# Designing an antibody Fv against uroporphyrin-III C-methyltransferase

The target was bacterial uroporphyrin-III C-methyltransferase: MLKLDRIYAKPPQAGFRVLVDRLWPRGISKVAANLDLWAKDVAPTPALRQWFNHEPDKFTAFTQKYRAELDTNPAASDFVKTVAAQSQPVILLYGAKDEVHNHAQVLKEWLTEALNEQK

The starting heavy (HC) and light (LC) chains, each numbered sequentially, were: VH: EVQLVESGGGLVQPGGSLRLSCAASGFTSSYYDMNWVRQAPGKGLEWVSWILSDGSIIYYADSVKGRFTISRDNAKNSLSLQMNSLRDEDTAVYYCARDGPDDTDQPLDVWGQGTTVTVSS VL: DIQMTQSPSSVSASVGDRVTITCRASQGISDNLAWYQQKPGKAPKFLIYAASYLQSGVPSRFSGSGSGTDFTLTISSLQPEDFATYYCLQDFSPSLTFGGGTKVEIK

Computed backbone of the complex, before any changes:
């Protein structure tokens, strides 16, 4: 089961805790973050992130571009295998304040599709 | 145009206090983490403090912890630094600086022009 | 804190020269490394993020490379406006740390 949460949310959700941002979250120690995995290599490329610039109007185009990155990214293929091996809920953690127009939403849907294709 | 403008610098005696302000324009403050960075005369850059976009998490450099207080008012697009128990080594140009939008790789992407704090007897 | 050791502390160069500046972190910081340019009396200007990506508007003669602990900023053909002090910054930890700076001076 895939869940989303903001890395700053309290209390932290229990499960297999995976940060899916490229950068480490400011103001949170490694102990406090309590991550099982930092999957930084599945995050959008810096160029794509800069192009998006947190502009909700661009989210549809961003979704297409990010999915294209994930489709060809070996780290994303390896991440699918890692997620599939978990028996506990997988918590995808992100830093973005916009809980709707963020890359973790796109990644969750992409992972759900990839996991279903393994069946 | 994205701009940051600092104010409130001046001359103060050791042990004194100053409050710095940073006025932000051209962006929605609540989407951006904010920082103070300082530079002593003839020296390099030193990060001072950071505050999360909604103000709920704050971090300080060890050199200022307990003496400086960062705060923000997102409705007014303003950032503040209350400096107490000032020491000679706090003499510097103080910059406010924005991080790029949440979840970007762009630390300190926009800087103000700085305001000068001089602490001397 | 993560210490950032920047070298050289200064370099004298001529217009057209290739200039290389290095930055070393005291521990692995992945590619969480940025570069800044500062001219006298001015605020720093953001150049490079994520070790190798140019900020919008930065000339292509600037490039960055590296990962882990060792990073390089290169100016492929130095221009008159490039004489400045350059700083690296790690943003891997909650406490940001700058390198000591490299002053690029006219020869």
């Amino acid at each position: 089961m895939l869940k989303l949460d903001r890395i700053y949310a309290k209390p932290p959700q229990a499960g297999f805790r995976v940060l899916v941002d490229r950068l480490w979250p400011r103001g949170i120690s490694k102990v406090a973050a309590n991550l099982d995995l930092w999957a930084k290599d599945v995050a959008p490329t810096p160029a794509l992130r800069q192009w998006f610039n947190h502009e909700p109007d661009k989210f549809t185009a961003f979704t297409q571009k990010y999915r294209a990155e994930l489709d060809t990214n070996p780290a994303a293929s390896d991440f699918v295998k890692t997620v599939a091996a978990q028996s506990q809920p997988v918590i995808l953690l992100y830093g973005a304040k916009d809980e709707v127009h963020n890359h973790a939403q796109v990644l969750k849907e992409w992972l759900t599709e990839a996991l279903n294709e393994q069946k | 145009e994205v701009q940051l403008v600092e104010s409130g610098g001046g001359l103060v005696q050791p042990g004194g206090s100053l409050r710095l302000s940073c006025a932000a324009s051209g962006f929605t403050s609540s989407y951006y983490d904010m920082n103070w960075v300082r530079q002593a005369p003839g020296k390099g850059l030193e990060w001072v403090s950071w505050i999360l976009s909604d103000g709920s998490i704050i971090y300080y450099a060890d050199s200022v912890k307990g003496r400086f207080t960062i705060s923000r008012d997102n409705a007014k697009n303003s950032l503040s630094l209350q400096m107490n128990s000032l020491r000679d080594e706090d003499t510097a140009v103080y910059y406010c600086a924005r991080d790029g939008p949440d979840d970007t790789d762009q630390p300190l992407d926009v800087w103000g022009q700085g305001t000068t704090v001089t602490v001397s007897s | 804190d993560i210490q950032m050791t920047q070298s050289p502390s200064s370099v004298s160069a001529s217009v057209g020269d290739r200039v290389t500046i290095t930055c070393r972190a005291s521990q692995g910081i992945s590619d969480n490394l940025a570069w800044y340019q500062q001219k006298p009396g001015k605020a720093p200007k953001f150049l490079i993020y994520a070790a190798s990506y140019l900020q919008s508007g930065v000339p292509s003669r600037f490039s960055g490379s590296g990962s882990g602990t060792d990073f390089t900023l290169t100016i492929s053909s130095l221009q008159p406006e490039d004489f400045a002090t350059y700083y690296c910054l790690q943003d891997f930890s909650p406490s940001l740390t700058f390198g000591g700076g490299t002053k690029v001076e006219i020869k």

All structures and binding outcomes here were computed, with no measurements behind them.

## 1. HC T104E and LC D31K

HC Thr104 in CDR-H3 rested against target Arg49, while LC Asp31 in CDR-L1 formed salt bridges with target Arg22 and Lys40. Here the changes sharply lowered predicted binding. No reliable pose emerged. Reversing a salt-bridged charge may have hurt, but neither change was isolated.

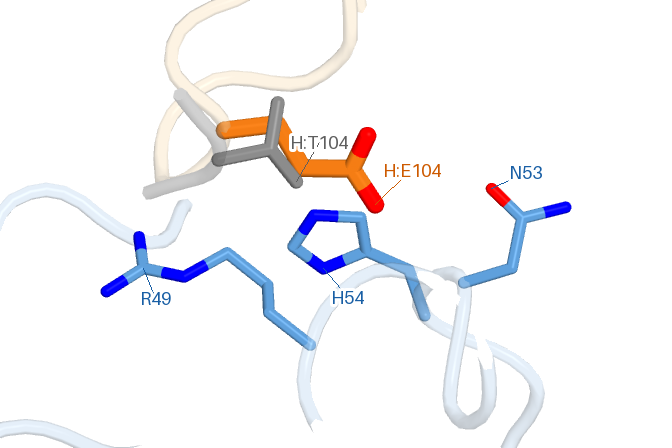
HC T104E near target Arg49, Asn53 and His54, with the old side chain gray, the new orange and target residues blue. Dashes in these pictures mark polar contacts in a single prediction; only those that persist from model to model count as bonds in the text.

## 2. LC D31K and N32S

This candidate paired the same charge reversal with a change at LC Asn32, which touched target Leu23. In this variant, the modelled hold on the target was far weaker. Again there was no dependable pose. The shared D31K was a suspect, though unproven, and the start remained the incumbent.

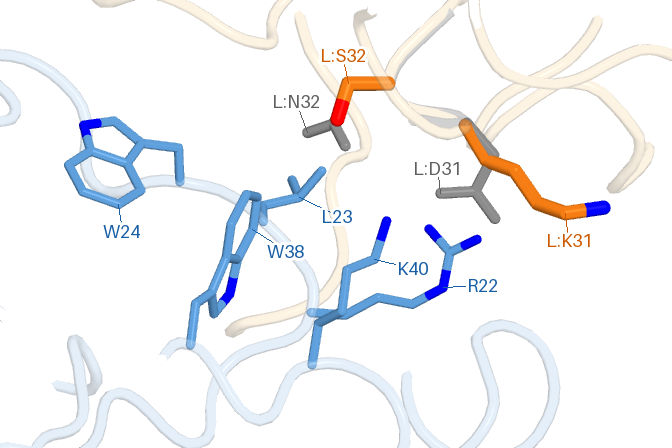
LC D31K and N32S laid onto the earlier pose, near target Arg22, Leu23 and Lys40.

## 3. HC P101Y

HC Pro101 in CDR-H3 lay against target His54. The predicted effect of tyrosine was a tighter hold. It kept that contact, while HC Asp105 gained a salt bridge to target Arg49 and LC Asn32 hydrogen-bonded to the target's Trp24 backbone. LC Asp31 lost its bridge to target Arg22. Removing proline perhaps let the loop settle better. P101Y was carried forward.

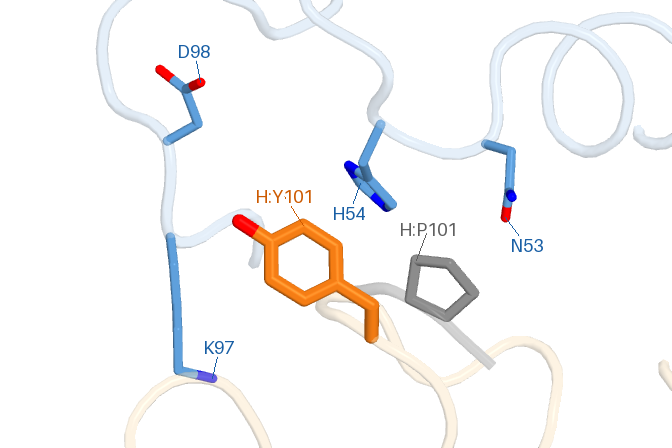
HC P101Y beside target His54 and Lys97.

## 4. LC L96W

LC Leu96 in CDR-L3 contacted target Arg26. The binder bearing L96W was predicted to stick worse than the incumbent. Tryptophan still reached that arginine and LC Asp31 regained salt bridges, but LC Asn32 and Phe92 lost contacts around target Leu23 and Trp24. The extra bulk probably displaced these neighbours.

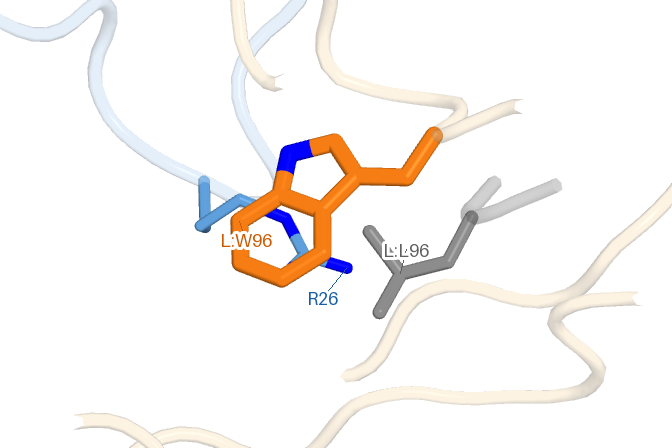
LC L96W beside target Arg26.

## 5. HC W50D and T104W

HC Trp50 in CDR-H2 covered target Arg26 and Gly27, whereas HC Thr104 now only grazed target Arg49. Relative to the incumbent, the pair made a much poorer predicted binder. Without a trustworthy pose, contacts could not explain why. Crowding at HC position 104 was one possibility.

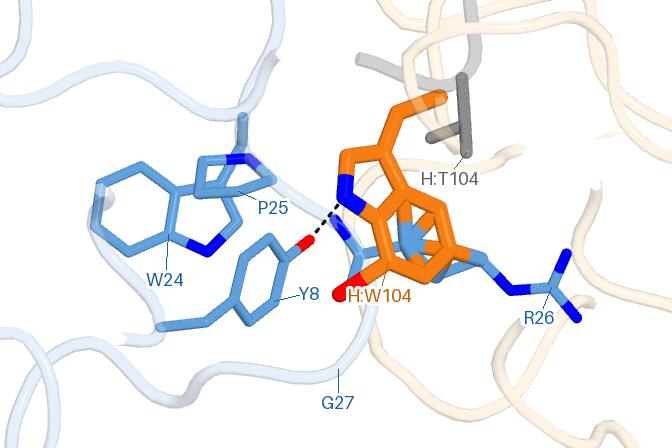
HC T104W with target Tyr8, Trp24, Pro25 and Arg26.

## 6. LC D31R

In the incumbent, LC Asp31 merely brushed target Leu23. Here D31R kept predicted binding steady and was not retained. Arginine made the same marginal contact, although LC Ser30 lost its hydrogen bond to target Lys40. Positive charge was perhaps tolerated because the aspartate's salt bridges were already absent.

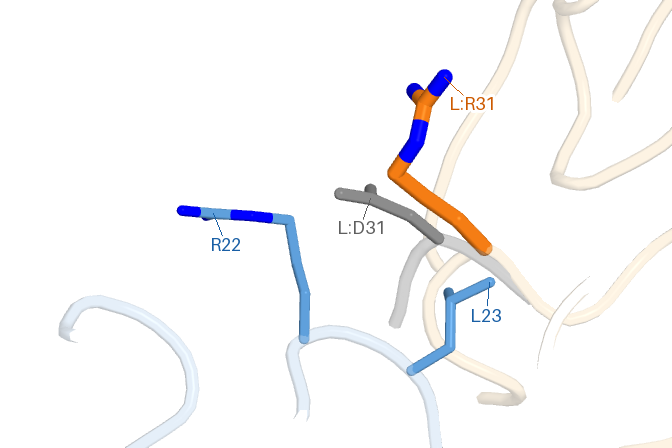
LC D31R near target Arg22 and Leu23.

## 7. HC D103P

HC Asp103 in CDR-H3 formed a salt bridge with target Arg49 but sat near the like charge of target Asp21. In the D103P variant, the computed hold was far stronger. Proline nestled against target Tyr8, Pro25 and Gly95, with a backbone-to-backbone hydrogen bond to target Arg26. HC Tyr101 also engaged target Lys97. Relieved repulsion and a stiffer, better-fitting loop plausibly outweighed the lost bridge. This candidate became the incumbent.

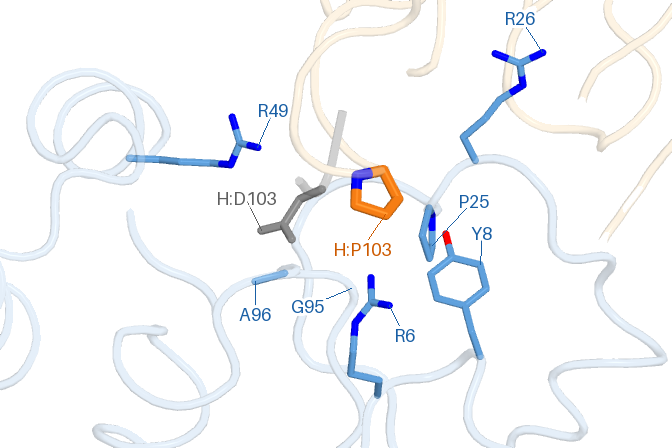
HC D103P among target Tyr8, Pro25, Arg26, Arg49 and Gly95.

## 8. HC Y31A

HC Tyr31 in CDR-H1 hydrogen-bonded through its backbone to target Lys97. With alanine, the predicted hold was neither tighter nor looser. The bond survived, suggesting that the ring contributed little. The incumbent kept tyrosine.

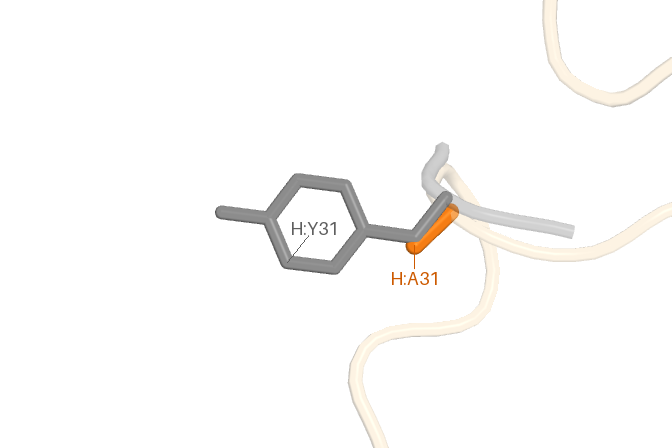
HC Y31A, with no target residue close enough to draw.

## 9. HC W50D and L52F

In CDR-H2, HC Trp50 lay against target Arg26 and Gly27, while HC Leu52 had no stable contact left. The binder bearing both changes was expected to stick better than the incumbent. HC Asp50 made no lasting contact, but HC Phe52 met target Tyr8 and Gly27. HC Ile57 also reached that tyrosine, and HC Tyr59 bonded to that glycine's backbone. Relocating the aromatic surface may have helped, though the credit belonged to the pair. Both were kept.

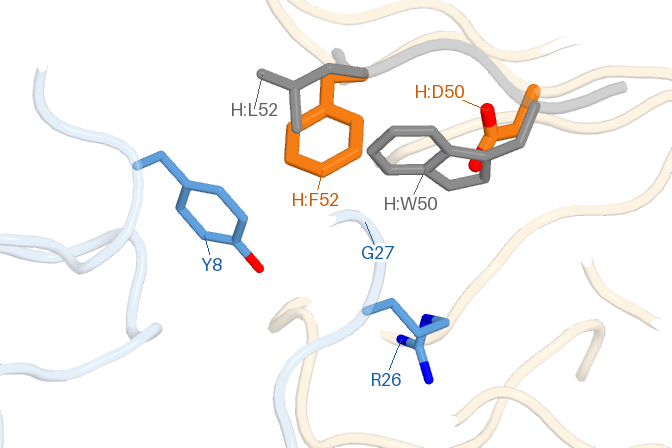
HC W50D and L52F near target Tyr8, Arg26 and Gly27.

## 10. HC F52H

The new HC Phe52 spanned target Tyr8 and Gly27. Relative to the incumbent, F52H made a far poorer binder in the prediction. Histidine lost the tyrosine contact and scarcely reached the glycine, suggesting that a smaller, more polar ring could not fill this patch.

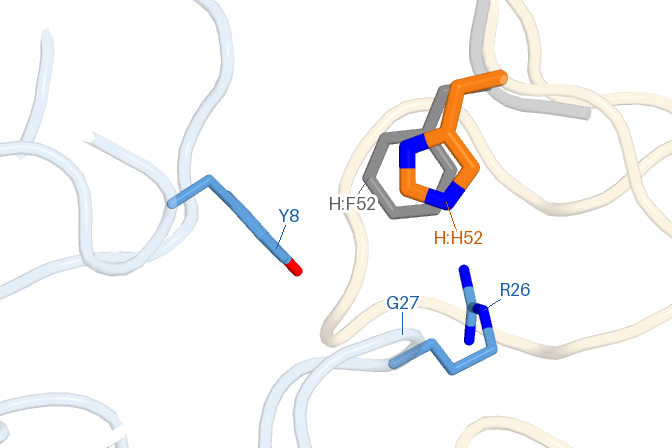
HC F52H near target Tyr8, Arg26 and Gly27.

## 11. HC D102I

HC Asp102 in CDR-H3 had several target partners: a salt bridge to Arg49, packing with His54 and Ala96, and hydrogen bonds with Arg26 and the Lys97 backbone. Here D102I greatly lowered predicted binding. Isoleucine retained only the contact with target Ala96, probably because a hydrocarbon side chain could not sustain the polar network.

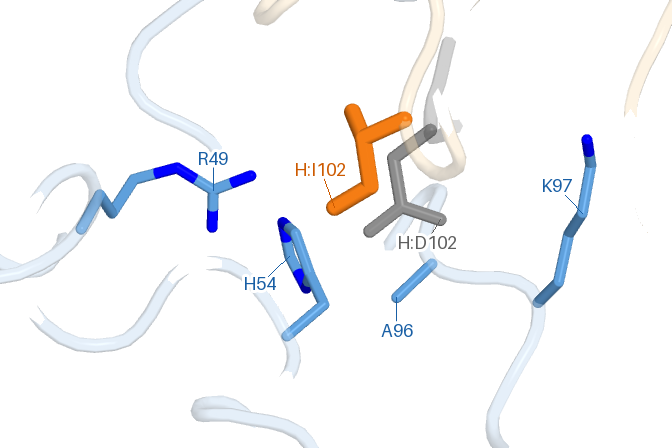
HC D102I among target Arg49, His54, Ala96 and Lys97.

## 12. LC L96S

LC Leu96 no longer touched the target consistently. In the L96S variant, the modelled hold was essentially unchanged. Serine made no stable contact either, so shrinking this side chain apparently cost little. Leucine stayed.

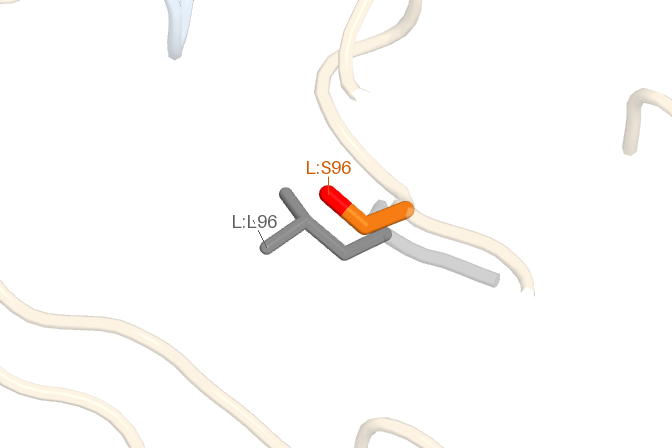
LC L96S, with no target residue near enough to show.

## 13. LC N32S

LC Asn32 leaned on target Leu23 and Trp24 and hydrogen-bonded to the latter's backbone. Changing it alone left the predicted hold about as tight as before. Serine only skimmed target Trp24, while HC Pro103 gained a backbone hydrogen bond to target Arg26. The contacts did not clearly explain this tolerance, and the incumbent stood.

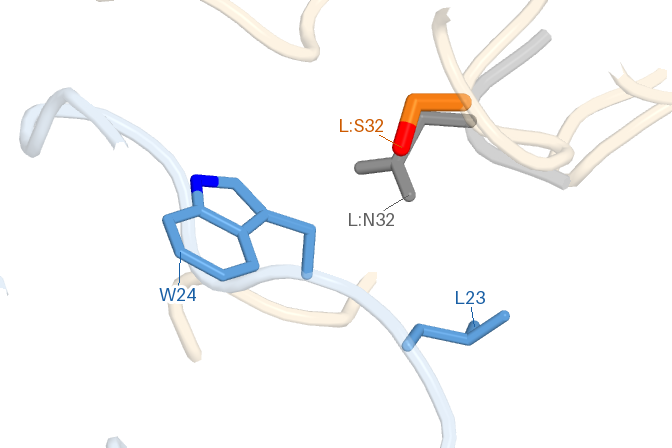
LC N32S beside target Leu23 and Trp24.

## 14. HC P103W and T104S

HC Pro103 fitted against target Tyr8, Pro25, Arg26 and Gly95. HC Thr104 touched target Asp21, Leu23 and Pro25 and hydrogen-bonded to target Arg49. The binder bearing these changes was predicted to stick far worse than the incumbent. Tryptophan kept only target Pro25 and Arg26, without proline's backbone bond, and serine hardly made contact. Either change could have spoiled the loop's fit.

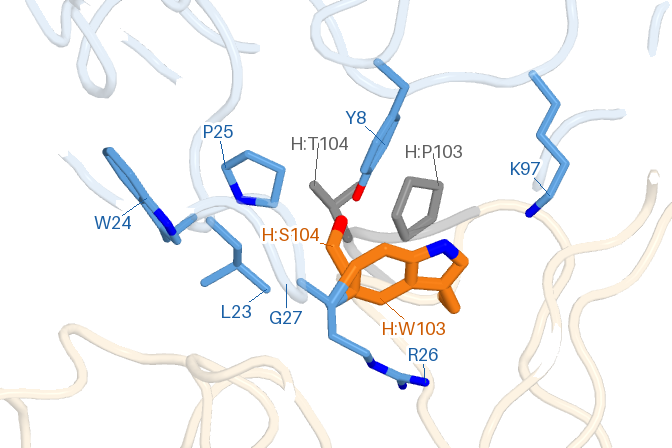
HC P103W and T104S near target Tyr8, Leu23, Pro25 and Arg26.

## 15. HC D102R and LC F92I

HC Asp102 held its polar network, including target Arg49, while LC Phe92 in CDR-L3 contacted target Trp24, Lys30 and Trp38. Relative to the incumbent, this pair gave a much poorer predicted binder. The pose shifted, with HC Arg102 near the like charge of target Arg26. LC Ile92 kept target Trp24 and gained a backbone bond to target Gly27, but lost the other packing. Repulsion and reduced packing may both have contributed.

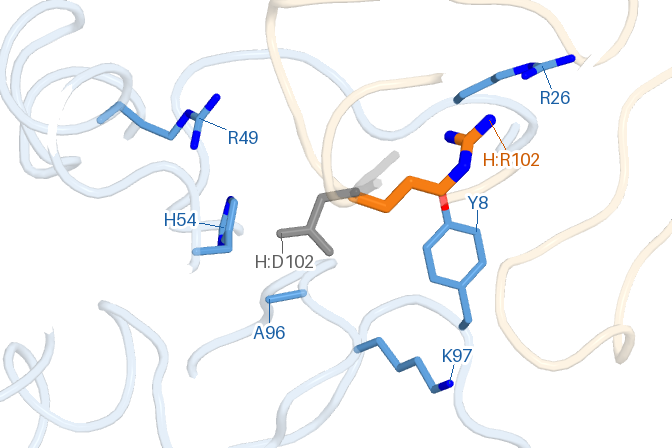
HC D102R with target Arg26, Arg49, His54 and Lys97.

## What the predictions favored

The best design carried HC W50D, L52F, P101Y and D103P, and was predicted to bind far better than the start: VH: EVQLVESGGGLVQPGGSLRLSCAASGFTSSYYDMNWVRQAPGKGLEWVSDIFSDGSIIYYADSVKGRFTISRDNAKNSLSLQMNSLRDEDTAVYYCARDGYDPTDQPLDVWGQGTTVTVSS VL: DIQMTQSPSSVSASVGDRVTITCRASQGISDNLAWYQQKPGKAPKFLIYAASYLQSGVPSRFSGSGSGTDFTLTISSLQPEDFATYYCLQDFSPSLTFGGGTKVEIK

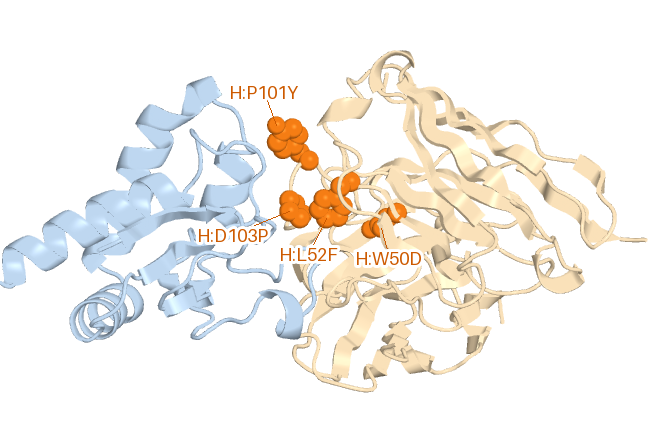
The final complex, with the target pale blue, the binder pale orange and changed side chains as orange spheres.

CDR-H3 carried much of the interface. The predictions favored HC Tyr101 against target His54 and Lys97, an acidic HC Asp102 facing target Arg49, and a compact, uncharged HC Pro103 beside HC Thr104. In CDR-H2, they favored a nonpolar ring, HC Phe52, against target Tyr8, accompanied by HC Asp50. HC Asp99 and LC Asp91 paired with target Arg26, though neither was varied.

HC position 31 and LC positions 32 and 96 tolerated smaller side chains. The predictions argued against tryptophan at LC 96, histidine at HC 52 and losing the acid at HC 102. Less certainly, because those changes came in pairs, they disfavored larger residues at HC 103 or 104 and lysine at LC 31.